Stepwise mutation of an antibody Fv against a DUF5412 family protein from Bacillus

The binder, an antibody Fv, covers a patch of its target where a loop of small and polar residues sits among exposed aromatic side chains, with a charged stretch along one edge. The target is a DUF5412 family protein from Bacillus. Both the complexes and the verdicts on binding described here come from a structure prediction model; no assay has tested them.

Target sequence: MFSLQGVPKGELIQTVKSPDGKYLIKTYFHNAGSLSADAVRGELVNLNTDSAENIYWNYPDADPYIEWVNKDSVRIGDQTLDISKKETYDWRDDDNHIKEMPKQFIK
Starting Fv, heavy then light chain: VH: QVQLVQSGAEVKKPGSSVKVSCKASGYTYKYGATHWVRQAPGQGLEWIGYIRIYNGAAEYNQNFKDKATITADESTNTAYMELSSLRSEDTAFYFCARLTLYGAYWGQGTTVTVSS VL: DIQLTQSPSSLSASVGDRVTMSCKSSQSVFNSLFELILLAWYQQKPGKAPKLLIYWASRLQSGVPSRFSGSGSGTDFTLTISSLQPEDIATYYCHQLLGGHTFGGGTKLEIK

Here is the predicted structure of the unmutated complex.
Amino acid sequence: MFSLQGVPKGELIQTVKSPDGKYLIKTYFHNAGSLSADAVRGELVNLNTDSAENIYWNYPDADPYIEWVNKDSVRIGDQTLDISKKETYDWRDDDNHIKEMPKQFIK
Amino acid sequence: QVQLVQSGAEVKKPGSSVKVSCKASGYTYKYGATHWVRQAPGQGLEWIGYIRIYNGAAEYNQNFKDKATITADESTNTAYMELSSLRSEDTAFYFCARLTLYGAYWGQGTTVTVSS
Amino acid sequence: DIQLTQSPSSLSASVGDRVTMSCKSSQSVFNSLFELILLAWYQQKPGKAPKLLIYWASRLQSGVPSRFSGSGSGTDFTLTISSLQPEDIATYYCHQLLGGHTFGGGTKLEIK
Repeated sequence: MFSLQGVPKGELIQTVKSPDGKYLIKTYFHNAGSLSADAVRGELVNLNTDSAENIYWNYPDADPYIEWVNKDSVRIGDQTLDISKKETYDWRDDDNHIKEMPKQFIK
Repeated sequence: QVQLVQSGAEVKKPGSSVKVSCKASGYTYKYGATHWVRQAPGQGLEWIGYIRIYNGAAEYNQNFKDKATITADESTNTAYMELSSLRSEDTAFYFCARLTLYGAYWGQGTTVTVSS
Repeated sequence: DIQLTQSPSSLSASVGDRVTMSCKSSQSVFNSLFELILLAWYQQKPGKAPKLLIYWASRLQSGVPSRFSGSGSGTDFTLTISSLQPEDIATYYCHQLLGGHTFGGGTKLEIK
């Protein structure tokens, strides 16, 4: 799991509540400057504890679709994460990362 | 796969202008950027500037602000660089590139020769 | 502006030799947002566009032979060819992507 300690939070772009109301997914846009594309950070917020943790870090990215598949699984762009298993995605660790925008990105 | 295909070589007289094109494929063009780099004969690589495609915003190396104009046409996936008031020291190989956090994917280059 | 100084400016070696070249930056090229060292290495052959070899200082680009490696931290970076091949004749450039997009002056590699 990655950390952004000491860096800007980014610009909030989307908030999506889980089907059971226990969680929020917050996505933040991070401008990469003169690089060809920008990055998106996804944050999982536990509404019972007010805790938050990063679960999605992707580049290039802009505004991926967020769709809860069920109460435990969320699709962010082309990544499906089971939060009950604490799955996360960080493009920097993905040997098979496709260096293009997520498939369902429409802006 | 990323491909950048540039227009052909140009021979120009001092004082004229030239417009080099760079057609892109293999990535989502709208949300990308196109960079331009100069290489004078026998010399290294020098960054000129870039354009973000979706909003047309361009930024330039200070040394090129009065020399280069970078534009793009999203409908044809093509970026352009125009060099104005050409002088002999503008003779160089000009590359377009897609620069990312990984580094750059390059066009094949366009020779611009400025001679009387 | 971040300056990159490459050394040596030219280098001659025999096939099979281990080859090492240096890139020094005037300041850190670490990006704290991404937690990445934004330094890349390119190979350029005469009349051709540069080809990406190494990104993030040490990560090998797909399709690049494993004899190429990158290392370094802070401001000192190294490109190594473990066993020089005839097709490795080229000029090698480092590139910082943190700000201003600066290239090093290059190291020209020749075979003895």

Binder residues carry the prefix H: or L:, and names without a prefix belong to the target. Numbering runs sequentially along each chain.

In the starting model, the heavy chain held the small-residue loop. H:Ala33 and H:Leu99 bonded to Ser36 through their backbones, the side chain of H:His35 hydrogen-bonded to the backbone of Ser34, and H:Arg52 formed a salt bridge with Asp38. H:Leu101 packed against Leu35, Tyr59 and Trp91. From the light chain, L:Phe34 lay against Ala32, Ala39, Trp57 and Trp91, while L:Glu35 paired with Arg92. Each step below was compared with the running best at that point.

1. The first mutation put histidine in place of H:Gly32, in CDR-H1. It was computed to be neutral, so the starting design remained the running best. The glycine had made only slight contact with Ser36, whereas the histidine packed against Ala37 and Pro60. H:Leu99 also gained packing on Leu35, but H:Ala33 lost its backbone hydrogen bond to Ser36. The new contacts and the lost bond may have offset each other.

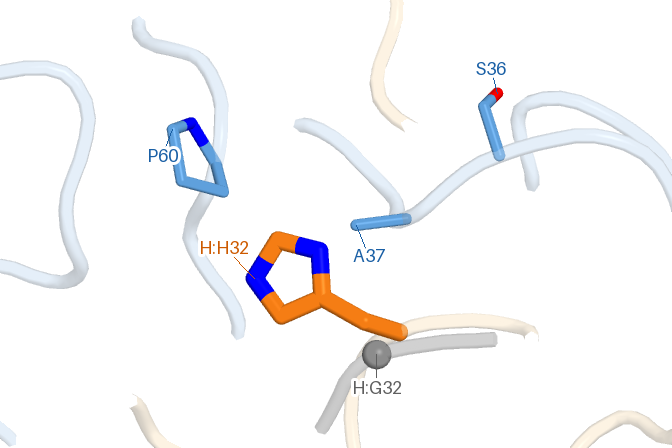
Histidine in place of H:Gly32, with Ser36, Ala37 and Pro60 drawn; the old side chain is gray, the new one orange and the target's residues blue. Here and below, any dashes link polar atoms that lie close in one sampled model; only those that persist from model to model count as bonds in the text.

2. Two mutations came together: lysine in place of H:Tyr31 in CDR-H1 and phenylalanine in place of H:Arg98 in CDR-H3. The pair was computed to be neutral and was not carried forward. H:Tyr31 had rested on Met101; the lysine packed against Phe29 instead. Phenylalanine at 98 kept the arginine's contact with Ser36. H:Tyr29 gained contacts with Ala37 and Met101, while H:Ala33 lost packing on Ser36 and H:Thr100 lost packing on Tyr59. The separate effects of the two mutations cannot be told apart.

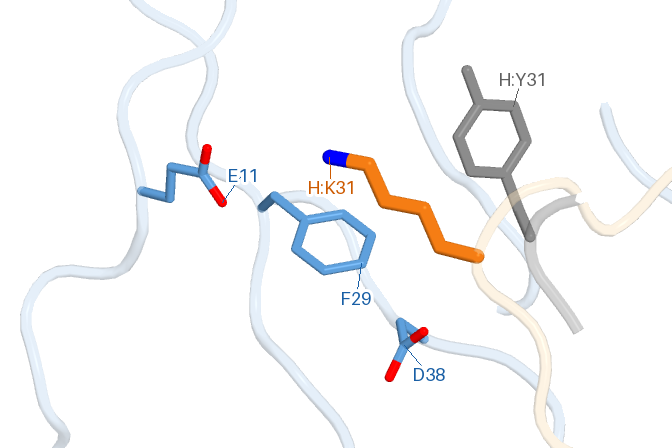
Lysine in place of H:Tyr31, with the old binder laid onto the new pose and Glu11, Phe29 and Asp38 drawn.

3. Phenylalanine in place of H:Leu99 in CDR-H3 was combined with proline in place of L:Leu36 in CDR-L1. Together they were computed to be unfavorable, and the starting design stayed in place. H:Leu99 had made two backbone hydrogen bonds with Ser36, and L:Leu36 had lightly touched Trp91. The model did not place either replacement with confidence, so the contacts offer no dependable reason and the blame cannot be divided.

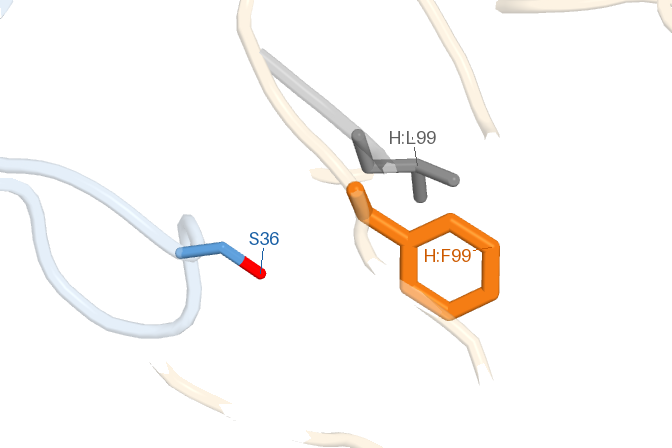
Phenylalanine in place of H:Leu99, with Ser36 drawn.

4. Glutamate in place of H:Tyr102, in CDR-H3, was computed to be favorable and became the new running best. The tyrosine had packed against Tyr59 and Lys99 and hydrogen-bonded to Trp91. The glutamate gave up Tyr59, but it lay against Trp91 and Lys99 and formed a hydrogen bond with His97. A likely reason is charge: an acidic side chain suits a site beside a lysine. Elsewhere, H:Thr28 gained packing on Met101, H:His35 a hydrogen bond to Ser36 and H:Tyr50 packing on Gly33, while H:Ala33 and H:Leu99 each lost a backbone bond to Ser36.

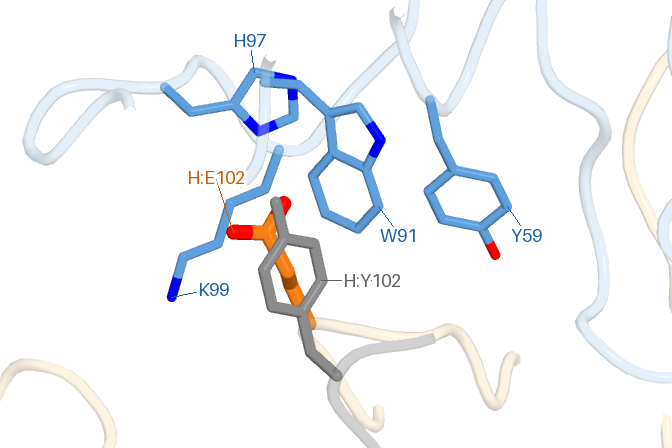
Glutamate in place of H:Tyr102, with Tyr59, Trp91, His97 and Lys99 drawn.

5. Lysine in place of H:Arg98, in CDR-H3, was computed to be unfavorable, and the running best was kept. There, the arginine side chain hydrogen-bonded to the backbone of Ser36 and formed a salt bridge with Glu100. Lysine preserved the salt bridge but not the hydrogen bond, and H:Tyr54 lost its packing on Phe29. Positive charge alone therefore seems not to have replaced everything the arginine supplied.

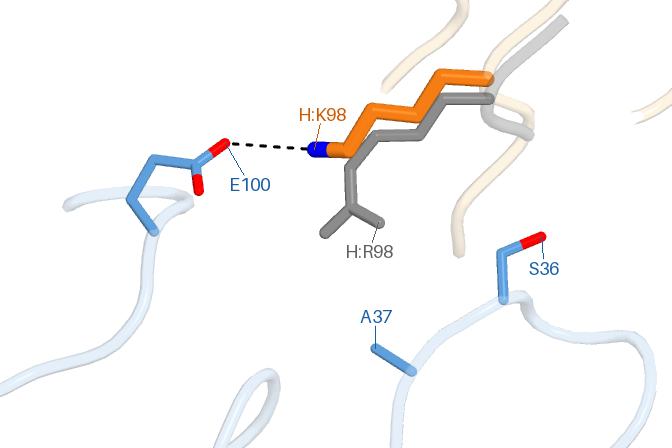
Lysine in place of H:Arg98, with Ser36, Ala37 and Glu100 drawn.

6. Serine in place of H:Gly26, at the start of CDR-H1, was computed to be unfavorable and was dropped. The glycine had only grazed Glu100, and the serine had no steady contact with the target. H:Ala33, H:Arg52 and H:Arg98 gained contacts with the Leu35–Ser36 stretch, while H:Tyr50 lost Gly33 and L:Leu38 lost Leu35. This mixed exchange does not explain the result.

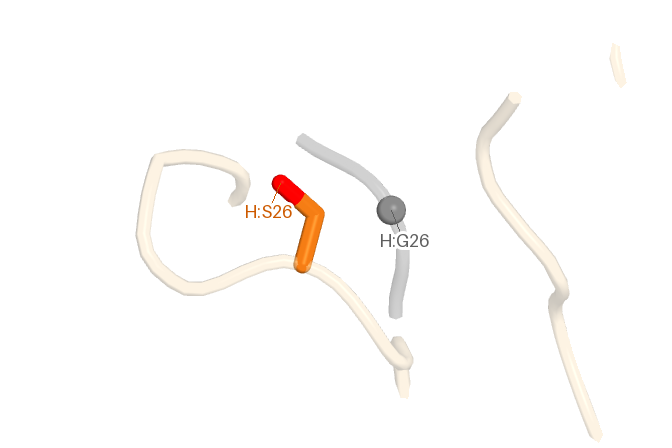
Serine in place of H:Gly26, with the old binder laid onto the new pose and no target residue close enough to be drawn.

7. Leucine in place of L:Gly100, in CDR-L3, was computed to be favorable and joined the glutamate at H:102 in the running best. The glycine had made a slight contact with Ser34, yet the leucine made no steady one. Its neighbor L:Gly99 gained a backbone hydrogen bond to Ser34, while H:Arg98 lost its bond to the backbone of Ser36. Any benefit was probably indirect, and the contacts do not settle how it arose.

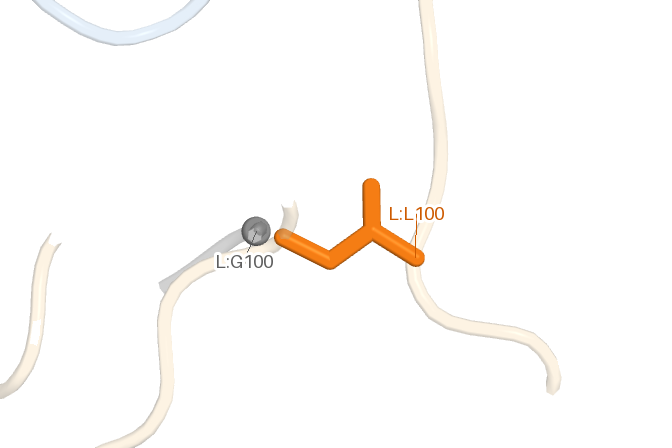
Leucine in place of L:Gly100, with no target residue close enough to be drawn.

8. Arginine in place of H:Tyr31, in CDR-H1, was computed to be strongly unfavorable, leaving the running best unchanged. The tyrosine had packed against Ala62 and Met101, but the arginine made only a weak contact with Asp38. H:Thr28 also lost Met101, and H:Tyr50 and H:Arg52 lost packing on Gly33. New contacts from H:Ala33, H:Arg52 and H:Arg98 did not make up the difference. A charged side chain is probably a poor substitute for an aromatic one beside nonpolar Ala62 and Met101.

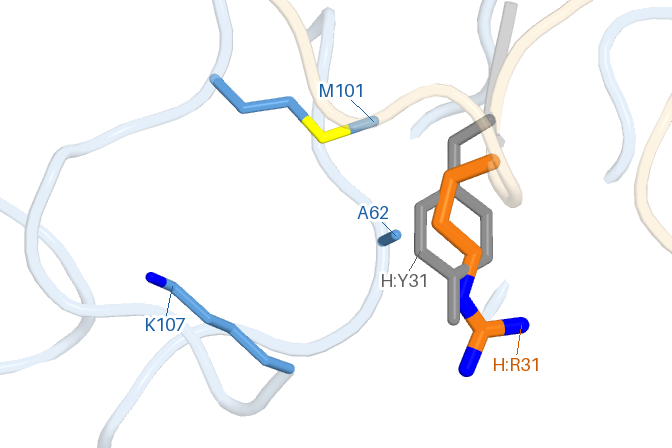
Arginine in place of H:Tyr31, with Ala62, Met101 and Lys107 drawn.

9. Threonine in place of H:Gly32 was computed to be strongly unfavorable and was not kept. Both residues made the same slight contact with Ser36, so the change at the position itself explains little. The losses lay nearby: H:His35 no longer packed against Ser34, H:Arg52 no longer packed against Gly33, and L:His101 lost its hydrogen bond to Ser34. Histidine had been neutral here in the starting design, so bulk alone is not a sufficient explanation.

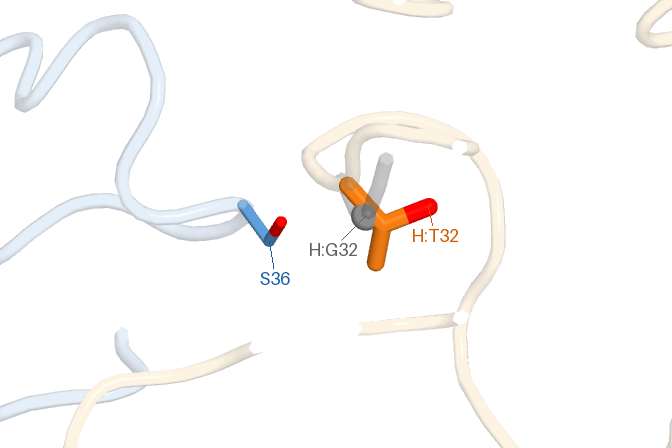
Threonine in place of H:Gly32, with Ser36 drawn.

10. Serine in place of H:Thr28 was paired with arginine in place of H:Tyr31, both in CDR-H1. The pair was computed to be unfavorable, and the running best stood. Serine lost the threonine's packing on Met101. The arginine left Ala62 and Met101 and packed against Phe29. H:Arg98 regained its bond to the Ser36 backbone, but H:Tyr50 and H:Arg52 lost packing on Gly33. The arginine again gave up the tyrosine's nonpolar contacts, though the serine's share is unknown.

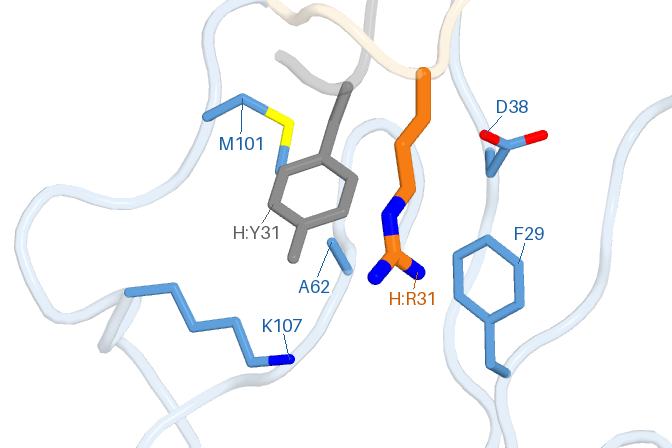
Arginine in place of H:Tyr31, with Phe29, Asp38, Ala62, Met101 and Lys107 drawn.

11. Arginine in place of H:Tyr31 was next combined with aspartate in place of H:Gly103, in CDR-H3. This pair, too, was computed to be unfavorable and went no further. The arginine again exchanged Ala62 and Met101 for Phe29. H:Gly103 had made no steady contact, and the aspartate only skimmed Lys99. That light contact between opposite charges evidently did not rescue the pair.

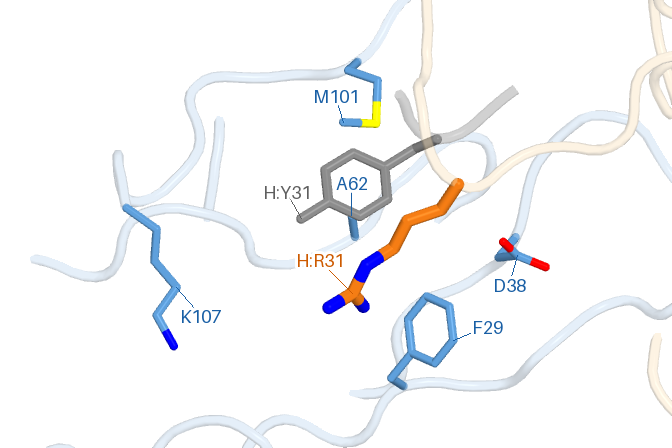
Arginine in place of H:Tyr31, with Phe29, Asp38, Ala62, Met101 and Lys107 drawn.

12. Phenylalanine in place of L:Leu38, in CDR-L1, was computed to be unfavorable and was set aside. Both side chains packed against Leu35. Gains appeared at Glu100, Gln104 and Lys99, but H:His35 lost packing on Ser34 and H:Arg52 lost packing on Gly33 and Ala37. The larger ring may have disturbed the fit around the small-residue loop.

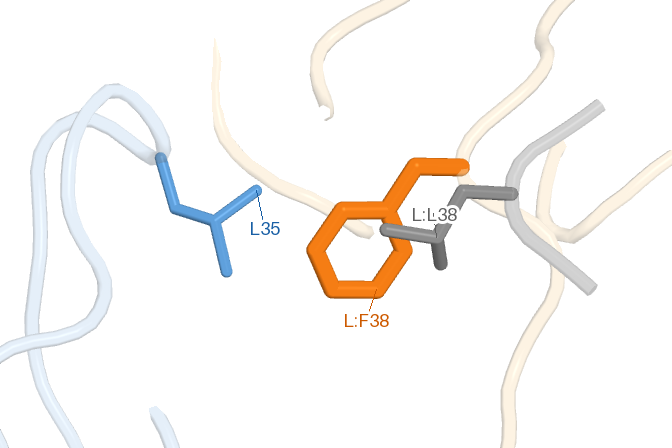
Phenylalanine in place of L:Leu38, with Leu35 drawn.

13. Histidine in place of H:Tyr31 was computed to be neutral, so the running best did not change. Histidine kept the packing on Ala62 and Met101, although L:Gln61 lost its hydrogen bond to Lys99. Retaining an aromatic ring probably preserved most of what the tyrosine contributed.

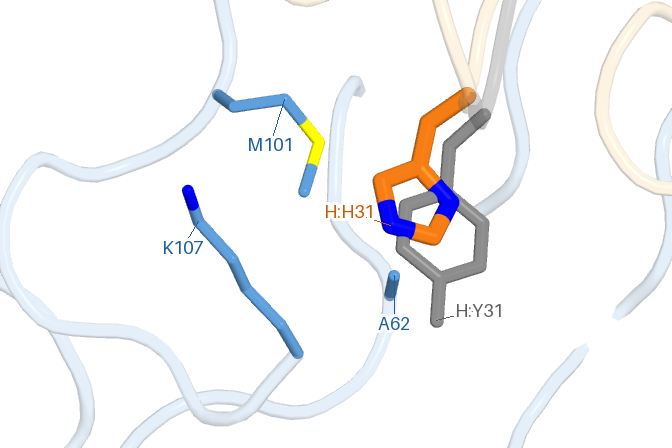
Histidine in place of H:Tyr31, with Ala62, Met101 and Lys107 drawn.

14. Serine in place of H:Tyr27, in CDR-H1, was computed to be strongly unfavorable and was rejected. The tyrosine had only a marginal contact with Glu100, and the serine had none that held. H:Tyr50 lost packing on Gly33, and H:Arg52 lost it on Gly33 and Ala37. The large tyrosine may help support the surrounding loops, since its own contact seems too small to account for the result.

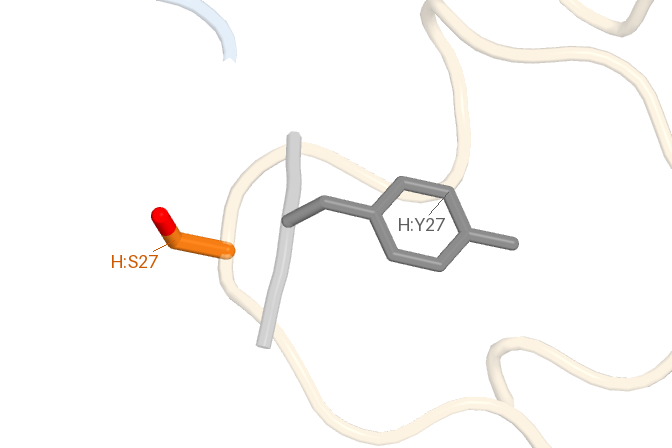
Serine in place of H:Tyr27, with the old binder laid onto the new pose and no target residue close enough to be drawn.

15. Aspartate in place of H:Gly103 was combined with alanine in place of L:Leu38. The pair was computed to be favorable, and both mutations entered the running best. The aspartate lightly touched Lys99, while the alanine gave up the leucine's packing on Leu35. Nearby, L:Leu33 moved from Val7 to Pro8, L:Leu36 gained Phe2 and L:Trp56 gained Arg92. The smaller alanine may have let CDR-L1 settle differently, but neither mutation was tested alone, so the credit remains shared.

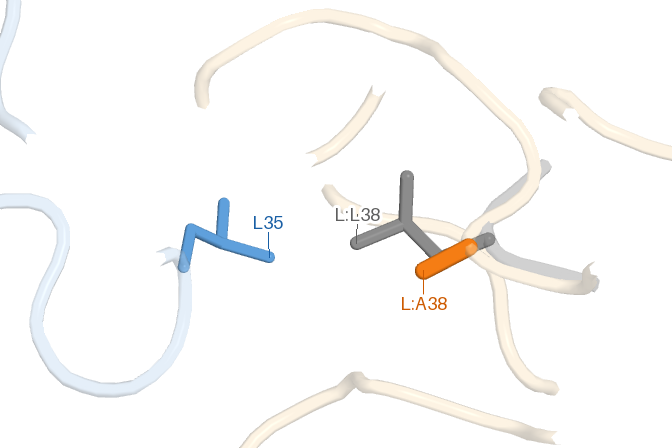
Alanine in place of L:Leu38, with Leu35 drawn.

The overall best was the design from step 15, computed to be strongly favorable relative to the start. It carries glutamate at H:102, aspartate at H:103, alanine at L:38 and leucine at L:100.

Final Fv, heavy then light chain: VH: QVQLVQSGAEVKKPGSSVKVSCKASGYTYKYGATHWVRQAPGQGLEWIGYIRIYNGAAEYNQNFKDKATITADESTNTAYMELSSLRSEDTAFYFCARLTLEDAYWGQGTTVTVSS VL: DIQLTQSPSSLSASVGDRVTMSCKSSQSVFNSLFELIALAWYQQKPGKAPKLLIYWASRLQSGVPSRFSGSGSGTDFTLTISSLQPEDIATYYCHQLLGLHTFGGGTKLEIK

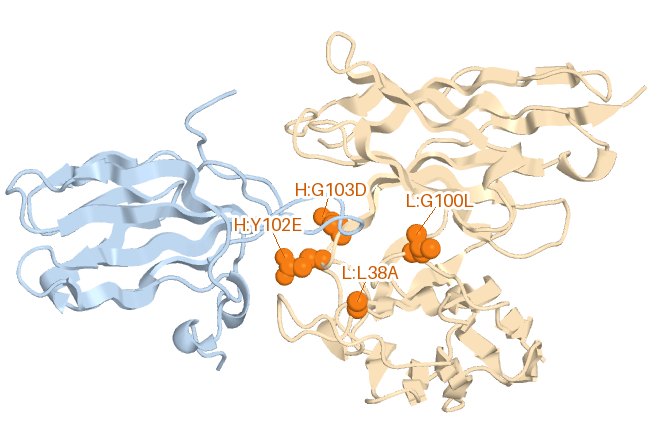
The whole final complex, with the target pale blue, the binder pale orange and the side chains that differ from the start shown as orange spheres.

What the predictions favor is a binder that fits closely around the loop from Asn31 to Asp38. In the final model, H:His35 and H:Arg52 hydrogen-bond to that loop, and H:Arg52 also pairs with Asp38. The aromatic surface calls for nonpolar side chains: H:Leu101 against Leu35, Tyr59 and Trp91, and L:Phe34 against Trp57, Trp91 and their neighbors. At the charged edge, an acidic residue at H:102 suits Lys99 and His97, L:Glu35 suits Arg92, and H:Arg98 suits Glu100.

At H:31, an aromatic side chain is the safer choice. Tyrosine and histidine scored alike, while arginine was unfavorable alone and in both pairs; lysine was neutral, but only alongside a second mutation in the starting design. At H:98, arginine was preferred to lysine, although phenylalanine was tolerated in that same pair. H:Tyr27 is best kept, and H:Gly26 and H:Gly32 are best left alone, since no replacement there helped. At L:38, phenylalanine was unfavorable, and alanine is supported only together with aspartate at H:103. Leucine at L:100 was favorable for reasons the contacts leave open. Whether any of these designs truly binds remains unknown.